# Nanobody variants against a Malpighiales carbonic anhydrase

Target, a carbonic anhydrase from Malpighiales: MLSLLIDILVHISILSESSYHLLPPSPSNMLLYIEATGRGPSKWGQLDPKWKACGDGKSQSPIDLLHQNVKVLCGQQDQLRRDYKPANATIISRGHDIMVSWKGDAGKISINGTDYNLQHSHWHVPSEHTINGKKFDLELHIVHVNSLGEAAAVVGILYKYGKPDPFLSKLFPSIKSVTKQEKSLGILDPNKIVFGSRKSYRYIGSLSTPPCTEGVIWTVVKKVRTVSREQVQLLRDVVDDGYQANARPIQALNGRAVYSCSIRDRDL

Starting nanobody, numbered sequentially along the chain: QLQLVESGGGLVQAGGSLRLSCTASGSGYHMGWFRQGPGKEREFVAYINKAGDSTYYADSVKGRFTISRDNAKNTLYLQMNSLKSEDTAVYYCAALNPRGNEFDVWGKGTRVTVSS

A model of the two together, with the target as the first chain:
């Protein structure tokens, strides 16, 4: 069984909480993104024995999605099939970010014949992944779990400043009043999260926060979408101080392949 | 461009107190104090958020040092009590880059010498 912290975050996240493997909040966790304090991302592997993968893992996320490293198209079975449906959802501040969780069957994605059930989504400011060294203004992670309830497949969507994002516009009042207690959103349709493209980058990586567990299938949508400055500022305003920038630095590729893969909706 | 100027350094006997100040040319920054002792690398001392209501301290100074700020005057403070000889250092204030989680604007420093 995973460690108590990982087990709580992975199994309780699937049942009630987030895929980030940090409990809401402790004062010591407020500075996990500031290197100068000795508790930043470069030191995560030294802060807790259960976080050793953050320091010594060879398949870590995020990465730079450098086009010269994308040399192989996915086979048809490795394409992502999206099959989402509306379900009850909640919103919460975890301190380090804002999380939207679906509390029932909100559907799934399928990759290579394996189903991964939608569990939650959350945001990072600025983006965690980069494309050809370019950092973006926001990244959304849509987290999916395997049959054991473990976070195993993540879809990433990148945003640059521009027109407002419709999903964030719908959530804006709820984000503005978010607390560290779960608040119902009623029925929320995850198909309202617009991917904008059927093209994606695919690679094997990790959770981008402690415990940095490896074996995560990453699908990063190639289309860079837009988000307004007001929407990003709201996300920065409602997290705990010290988490207004909550992106992990780029990790070494270590010879991993990055593929170009298609995304398909199941119902056509 | 943000500029930071420290003051208040000096010579003080062990067990004594000293208050450092840092005047900033602008507002709205999370701030920190750092120090560099003789022959040592620069080390973190204390952090305060832009509102002034959240602080964090290095273990070596907890209970002895207090960071505070006066946002009306754009001034950051470090109250240092129960000073020890190992507190001898050049003390720097720094501003956190709001987009990169790095302290990238630094003052020139003020020297504190603790004698026994």
């Amino acid at each position: 069984m995973l460690s108590l912290l990982i087990d709580i975050l992975v199994h309780i996240s699937i049942l009630s909480e987030s895929s980030y493997h940090l409990l809401p909040p402790s004062p010591s966790n407020m500075l996990l993104y500031i290197e100068a304090t000795g508790r930043g991302p470069s030191k995560w592997g030294q802060l807790d024995p259960k976080w050793k993968a953050c320091g010594d893992g060879k398949s870590q996320s995020p990465i730079d999605l450098l086009h010269q490293n994308v040399k192989v198209l996915c086979g048809q079975q490795d394409q992502l099939r999206r099959d989402y449906k509306p379900a009850n959802a909640t919103i919460i501040s975890r301190g380090h970010d804002i999380m939207v969780s679906w509390k029932g069957d909100a559907g799934k994605i399928s990759i290579n014949g394996t189903d991964y059930n939608l569990q939650h989504s959350h945001w990072h400011v600025p983006s965690e992944h980069t494309i050809n060294g370019k950092k973006f203004d926001l990244e959304l992670h849509i987290v999916h779990v395997n049959s054991l309830g473990e976070a195993a497949a993540v879809v990433g969507i990148l945003y640059k400043y521009g027109k407002p994002d419709p999903f964030l516009s719908k959530l804006f009042p709820s984000i503005k009043s978010v607390t560290k207690q779960e608040k119902s959103l009623g029925i929320l349709d995850p198909n309202k999260i617009v991917f904008g493209s059927r093209k994606s980058y695919r690679y094997i990586g990790s959770l981008s926060t402690p415990p940095c567990t490896e074996g995560v299938i990453w699908t990063v949508v190639k289309k860079v979408r837009t988000v307004s400055r007001e929407q990003v500022q709201l996300l920065r305003d409602v997290v705990d101080d010290g988490y207004q920038a909550n992106a992990r630095p780029i990790q070494a590729l270590n010879g991993r392949a990055v593929y170009s893969c298609s995304i398909r909706d199941r119902d056509l | 461009q943000l500029q930071l100027v420290e003051s208040g350094g000096g010579l003080v006997q062990a067990g004594g107190s000293l208050r450092l100040s840092c005047t900033a040319s602008g507002s709205g920054y999370h701030m920190g104090w750092f120090r560099q002792g003789p022959g040592k690398e620069r080390e973190f001392v204390a952090y305060i958020n832009k509102a002034g209501d959240s602080t964090y301290y290095a273990d070596s100074v907890k209970g002895r040092f207090t960071i505070s700020r006066d946002n009306a005057k754009n001034t950051l403070y470090l109250q240092m009590n129960s000073l020890k000889s190992e507190d001898t250092a050049v003390y720097y204030c720094a501003a956190l880059n709001p987009r990169g989680n790095e302290f990238d604007v630094w003052g020139k420093g003020t020297r504190v010498t603790v004698s026994s």

All structures and outcomes here come from computed predictions of the interface, not from measurements.

## 1. F103L

The swap F103L, in the binder's CDR3 loop, is predicted to weaken binding sharply. Phe103 rests against the target's Ile34 and Ala36, whereas with leucine the model cannot place the nanobody reliably. The broad ring probably covers this nonpolar patch better. The starting design remains the current lead.

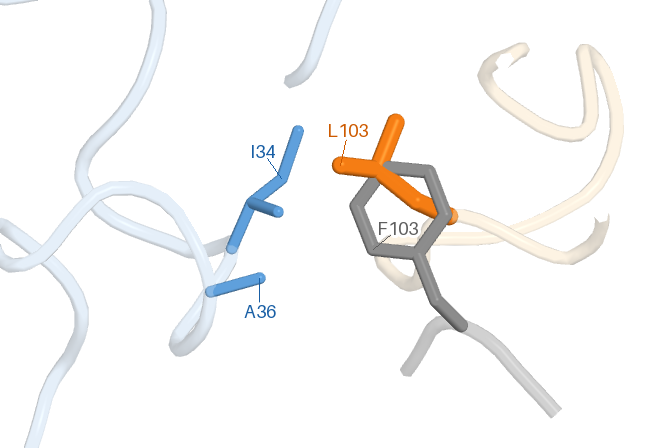
F103L beside target Ile34 and Ala36, with the old side chain in gray, the new one in orange and target residues in blue. Dashes in these pictures mark polar contacts in a single prediction; the text goes by what most predictions agree on, which may be fewer bonds.

## 2. L96W

With L96W, also in CDR3, predicted binding is weaker, and the swap is dropped. Tryptophan keeps leucine's contact with target Ile34 and reaches Gly242, but the nanobody shifts. Binder Asn101 loses its hydrogen bonds to the backbone of target Tyr33 and Ala245, suggesting that the added bulk displaces a useful neighbour.

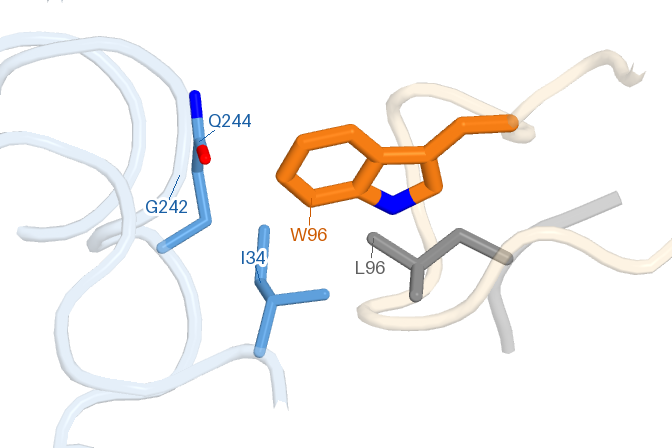
L96W with target Ile34, Gly242 and Gln244.

## 3. Y47L and Y56M

This candidate pairs Y47L and Y56M, on the strands flanking the CDR2 loop, and predicted binding is essentially unchanged. Both positions still touch target Leu31, and position 56 keeps Arg39. As the pose moves, Leu47 adds target Met30, while Met56 adds target Pro27 and Ser28. Touching more residues brings no clear benefit, and neither swap is kept.

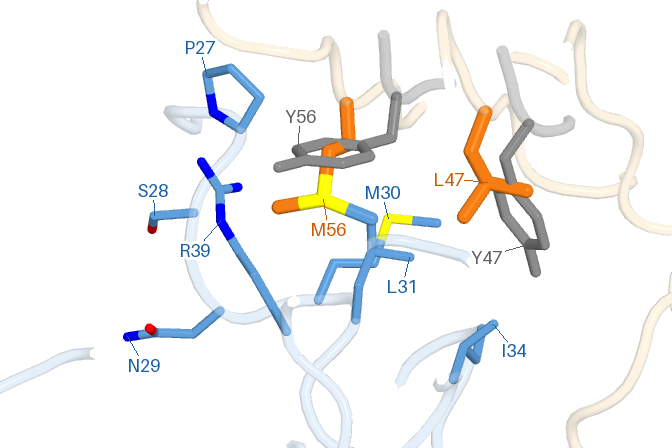
Y47L and Y56M with target Pro27 to Leu31, Ile34 and Arg39.

## 4. R99Y

R99Y, in CDR3, comes out ahead in the prediction and gives a new current lead. Arginine only grazes target Ala245, and tyrosine only grazes target Arg236, so direct contacts do not explain the gain. Removing a positive charge near Arg236 may help.

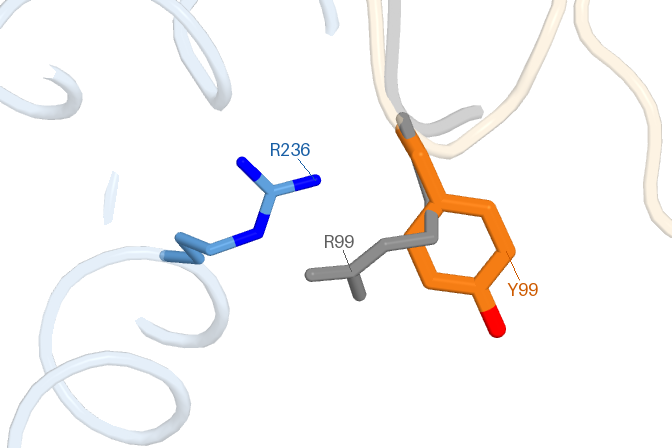
R99Y near target Arg236, with the old binder laid onto the new pose.

## 5. N101G

Predicted binding is reduced by N101G in CDR3, so the current lead stands. Asn101 hydrogen-bonds to the backbone of target Tyr33 and Ala245 and lies against both, as well as Ile34. Glycine hardly reaches these residues. The missing amide, which bridges two target loops, is the likely cost.

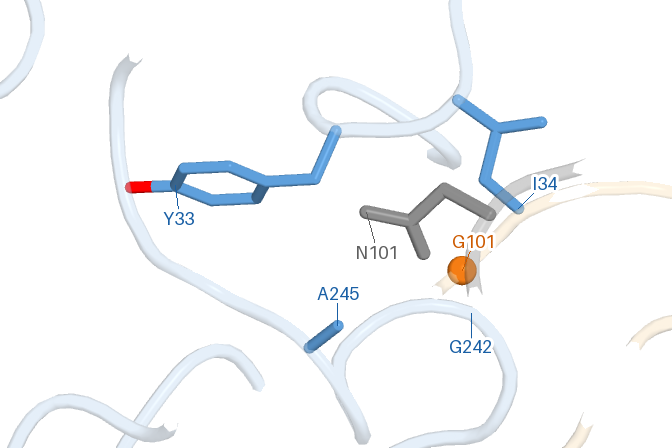
N101G with target Tyr33, Ile34, Gly242 and Ala245.

## 6. N101M

At the same position, N101M comes out behind in the prediction and is set aside. Methionine lies against target Ile34, Gly242, Gln244 and Ala245, but makes neither of asparagine's hydrogen bonds. Nonpolar contact apparently cannot replace a polar partner for the target's backbone.

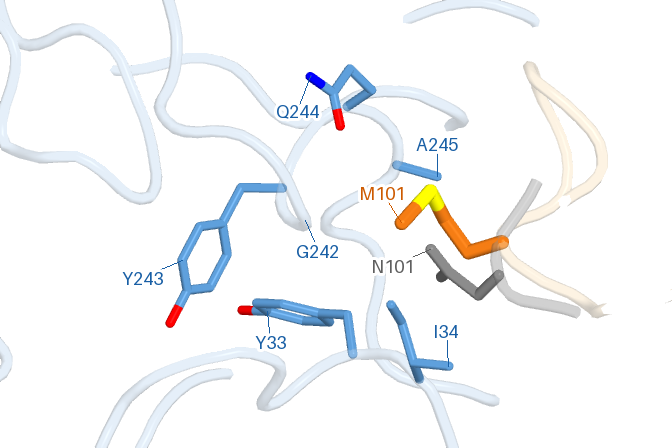
N101M with target Tyr33, Ile34 and Gly242 to Ala245.

## 7. H30I

H30I, in CDR1, is predicted to strengthen binding and joins R99Y in the current lead. Histidine and isoleucine both sit against target Asp241, but the bonding around them changes. Asp241 gains a hydrogen bond from the backbone of binder Lys50 and loses one from binder Asn49. Isoleucine may help indirectly, by letting the aspartate settle against CDR2.

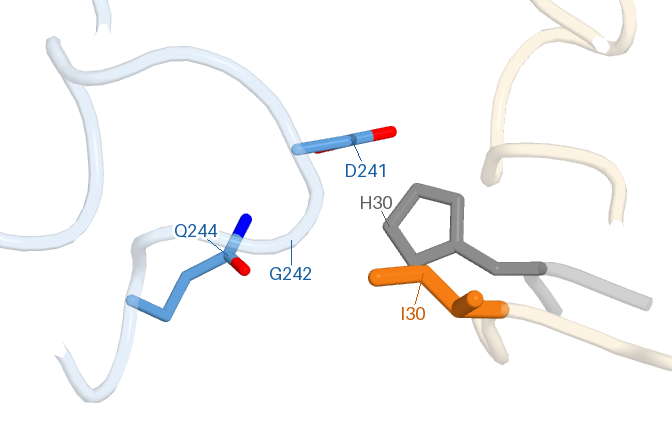
H30I with target Asp241, Gly242 and Gln244.

## 8. L96F and Y99A

Together, the CDR3 swaps L96F and Y99A leave predicted binding much weaker, and neither is carried forward. Phe96 keeps target Ile34 and adds Gly242, while Ala99, like tyrosine, only brushes target Arg236. The nanobody shifts, and although its Tyr56 gains a hydrogen bond to target Arg39, its Lys50 loses the backbone bond to target Asp241. The movement recalls L96W, but the effects of the two swaps cannot be separated.

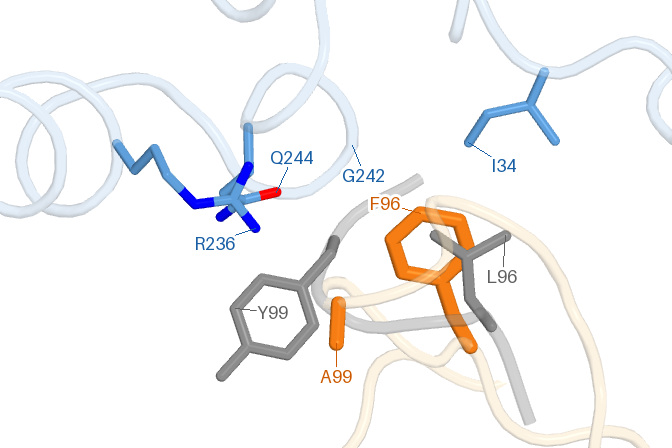
L96F and Y99A with target Ile34, Arg236, Gly242 and Gln244.

## 9. L96W

L96W, now made alongside Ile30 and Tyr99, gives a candidate far less likely to bind, by the model. Leucine sits against target Ile34, while the tryptophan variant has no dependable placement on the target. Crowding is again a plausible cause, and Leu96 stays.

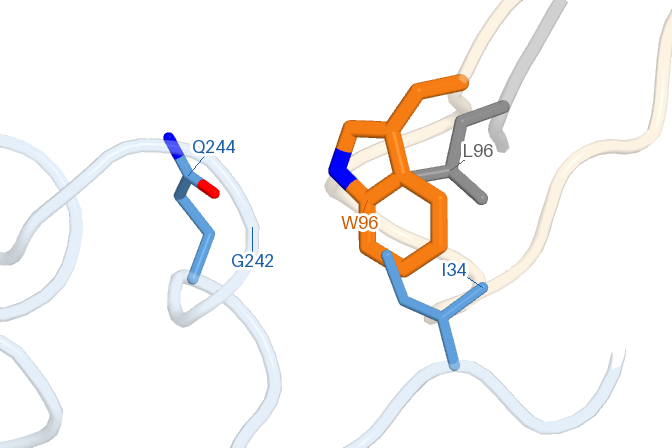
L96W with target Ile34, Gly242 and Gln244.

## 10. I30Y and A51K

Combining I30Y in CDR1 with A51K in CDR2 greatly reduces predicted binding, and both are dropped. Tyr30 adds hydrogen bonds to target Asp241 and Gln244, while Lys51 gives up alanine's faint touch on Asp241 and finds no lasting partner. Binder Asn49 regains its bond to Asp241, but binder Lys50 loses both its backbone bond and its packing there. That loss may outweigh the new bonds, though either swap could be responsible.

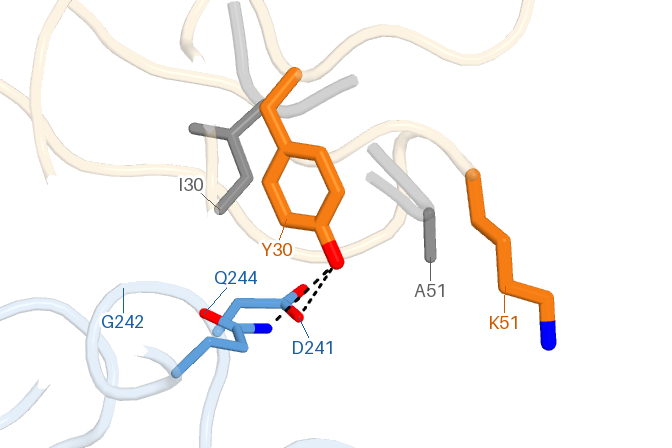
I30Y and A51K with target Asp241, Gly242 and Gln244.

## 11. K50A

The CDR2 swap K50A falls far behind the current lead in the prediction and is not kept. Lysine lies against target Asp241 and bonds to it through the backbone, whereas alanine scarcely touches it. Alanine has the same backbone atoms, so lysine's long, positive side chain probably helps hold the acidic residue in bonding position.

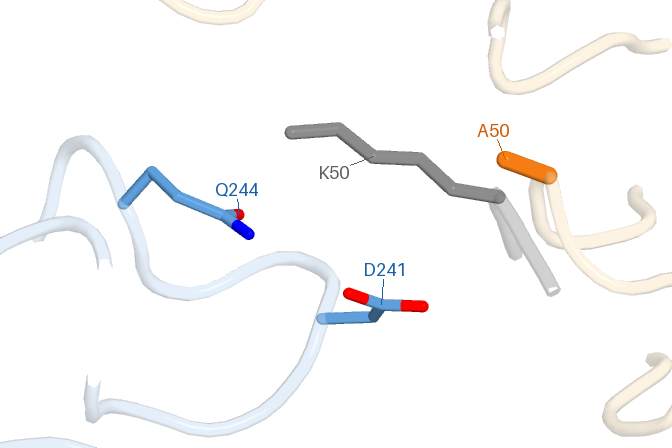
K50A with target Asp241 and Gln244.

## 12. S54F and G100T

With S54F in CDR2 and G100T in CDR3, predicted binding is improved, and this candidate becomes the current lead. Ser54 has no consistent partner, but phenylalanine settles against target Met30 and Leu31, nonpolar side chains that suit its ring. Thr100, like glycine, only skims target Ala245. Elsewhere, binder Tyr99 gains a hydrogen bond to target Gln233, and binder Tyr47 and Pro98 meet target Ile34 and Gln244, respectively. The new ring offers a simple explanation, but neither swap is tested alone.

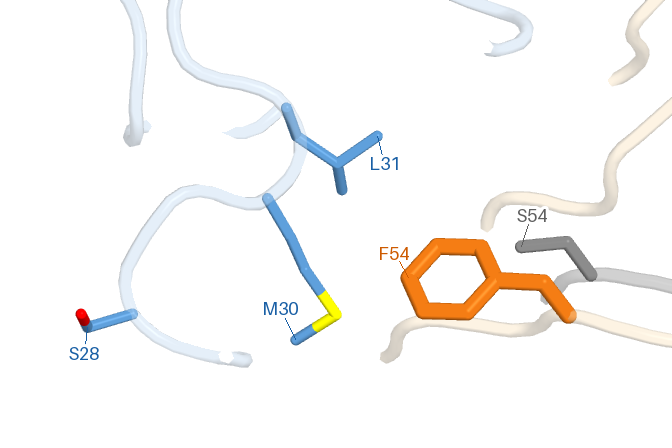
S54F with target Ser28, Met30 and Leu31.

## 13. N101D

N101D, in CDR3, is predicted to weaken binding severely, so Asn101 is retained. Aspartate fits against target Tyr33, Ile34 and Ala245 but loses the hydrogen bonds to their loops' backbone, and binder Tyr99 loses its bond to target Gln233. Aspartate matches asparagine in shape yet cannot donate a hydrogen bond from its side chain. Taken with glycine and methionine, this points to a need for a donor.

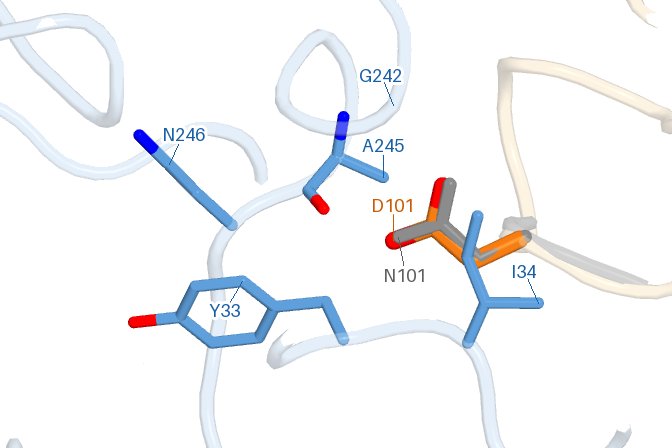
N101D with target Tyr33, Ile34, Gly242, Ala245 and Asn246.

## 14. F103V

After F103V in CDR3, predicted binding is far weaker, and the current lead holds. Phenylalanine presses on Ala36 in a target helix, which valine barely reaches, and binder Tyr56 loses contact with neighbouring target Thr37. As with leucine, a smaller aliphatic side chain seems unable to stand in for the ring.

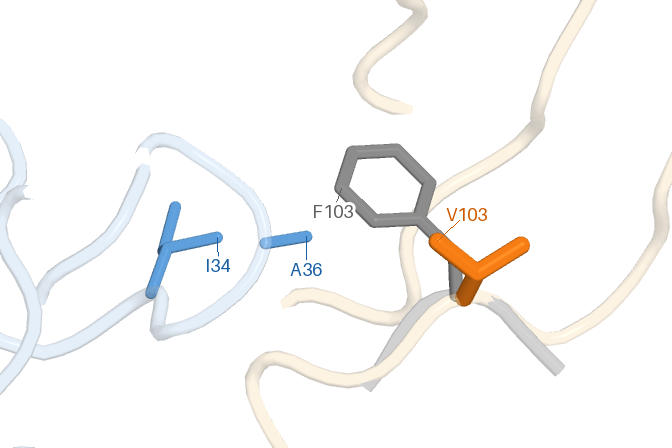
F103V with target Ile34 and Ala36.

## 15. L96Y

The CDR3 swap L96Y makes the nanobody much less likely to bind, by the model, and is discarded. Tyrosine still meets target Ile34, but binder Asn101 loses its hydrogen bond and packing with target Tyr33, and binder Tyr56 leaves target Thr37. A ring here again appears to disturb surrounding contacts.

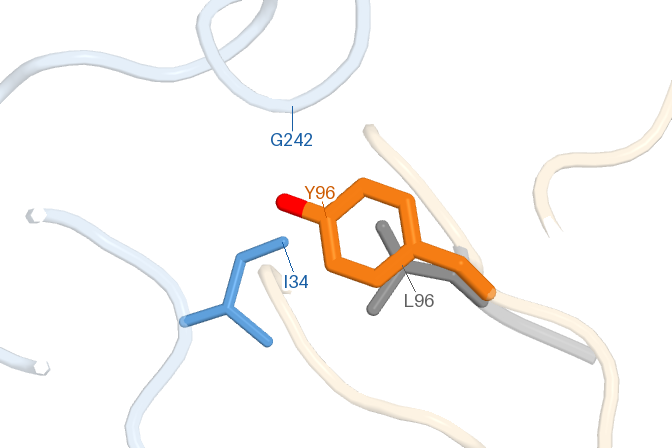
L96Y with target Ile34 and Gly242.

## The best design and what the predictions favor

Candidate 12 is the best overall. It carries H30I, S54F, R99Y and G100T, and its predicted binding is far stronger than that of the starting design, with a confidently modelled interface.

Final sequence: QLQLVESGGGLVQAGGSLRLSCTASGSGYIMGWFRQGPGKEREFVAYINKAGDFTYYADSVKGRFTISRDNAKNTLYLQMNSLKSEDTAVYYCAALNPYTNEFDVWGKGTRVTVSS

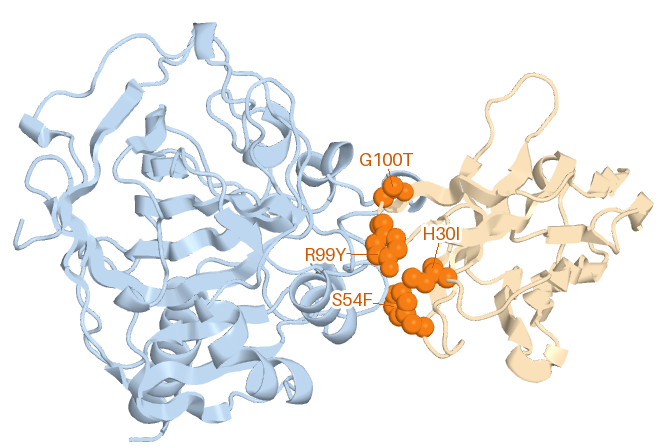
The whole final complex, with the target in pale blue, the binder in pale orange and side chains that differ from the start as orange spheres.

Along the target's stretch from Met30 to Thr37, the predictions favor nonpolar side chains of the appropriate size. Binder Phe103 covers target Ala36, alongside the untested framework residues Phe34 and Phe44, and the compact binder Leu96 meets target Ile34. Binder Phe54, favored together with Thr100, extends this cover to target Met30 and Leu31. Binder positions 47 and 56 accept either two tyrosines or a leucine and methionine pair.

On the polar side, the predictions favor binder Asn101 bridging the backbone of target Tyr33 and Ala245. They also favor binder Lys50 and Ile30 against target Asp241, and tyrosine over arginine at binder position 99, near target Gln233 and Arg236.

They disfavor aromatic rings at binder position 96, smaller aliphatic residues at 103, loss of the donor at 101, and trimming Lys50 to alanine. Extra contacts do not improve predicted binding in any candidate that gives up the hydrogen bonds of Asn101 or Lys50.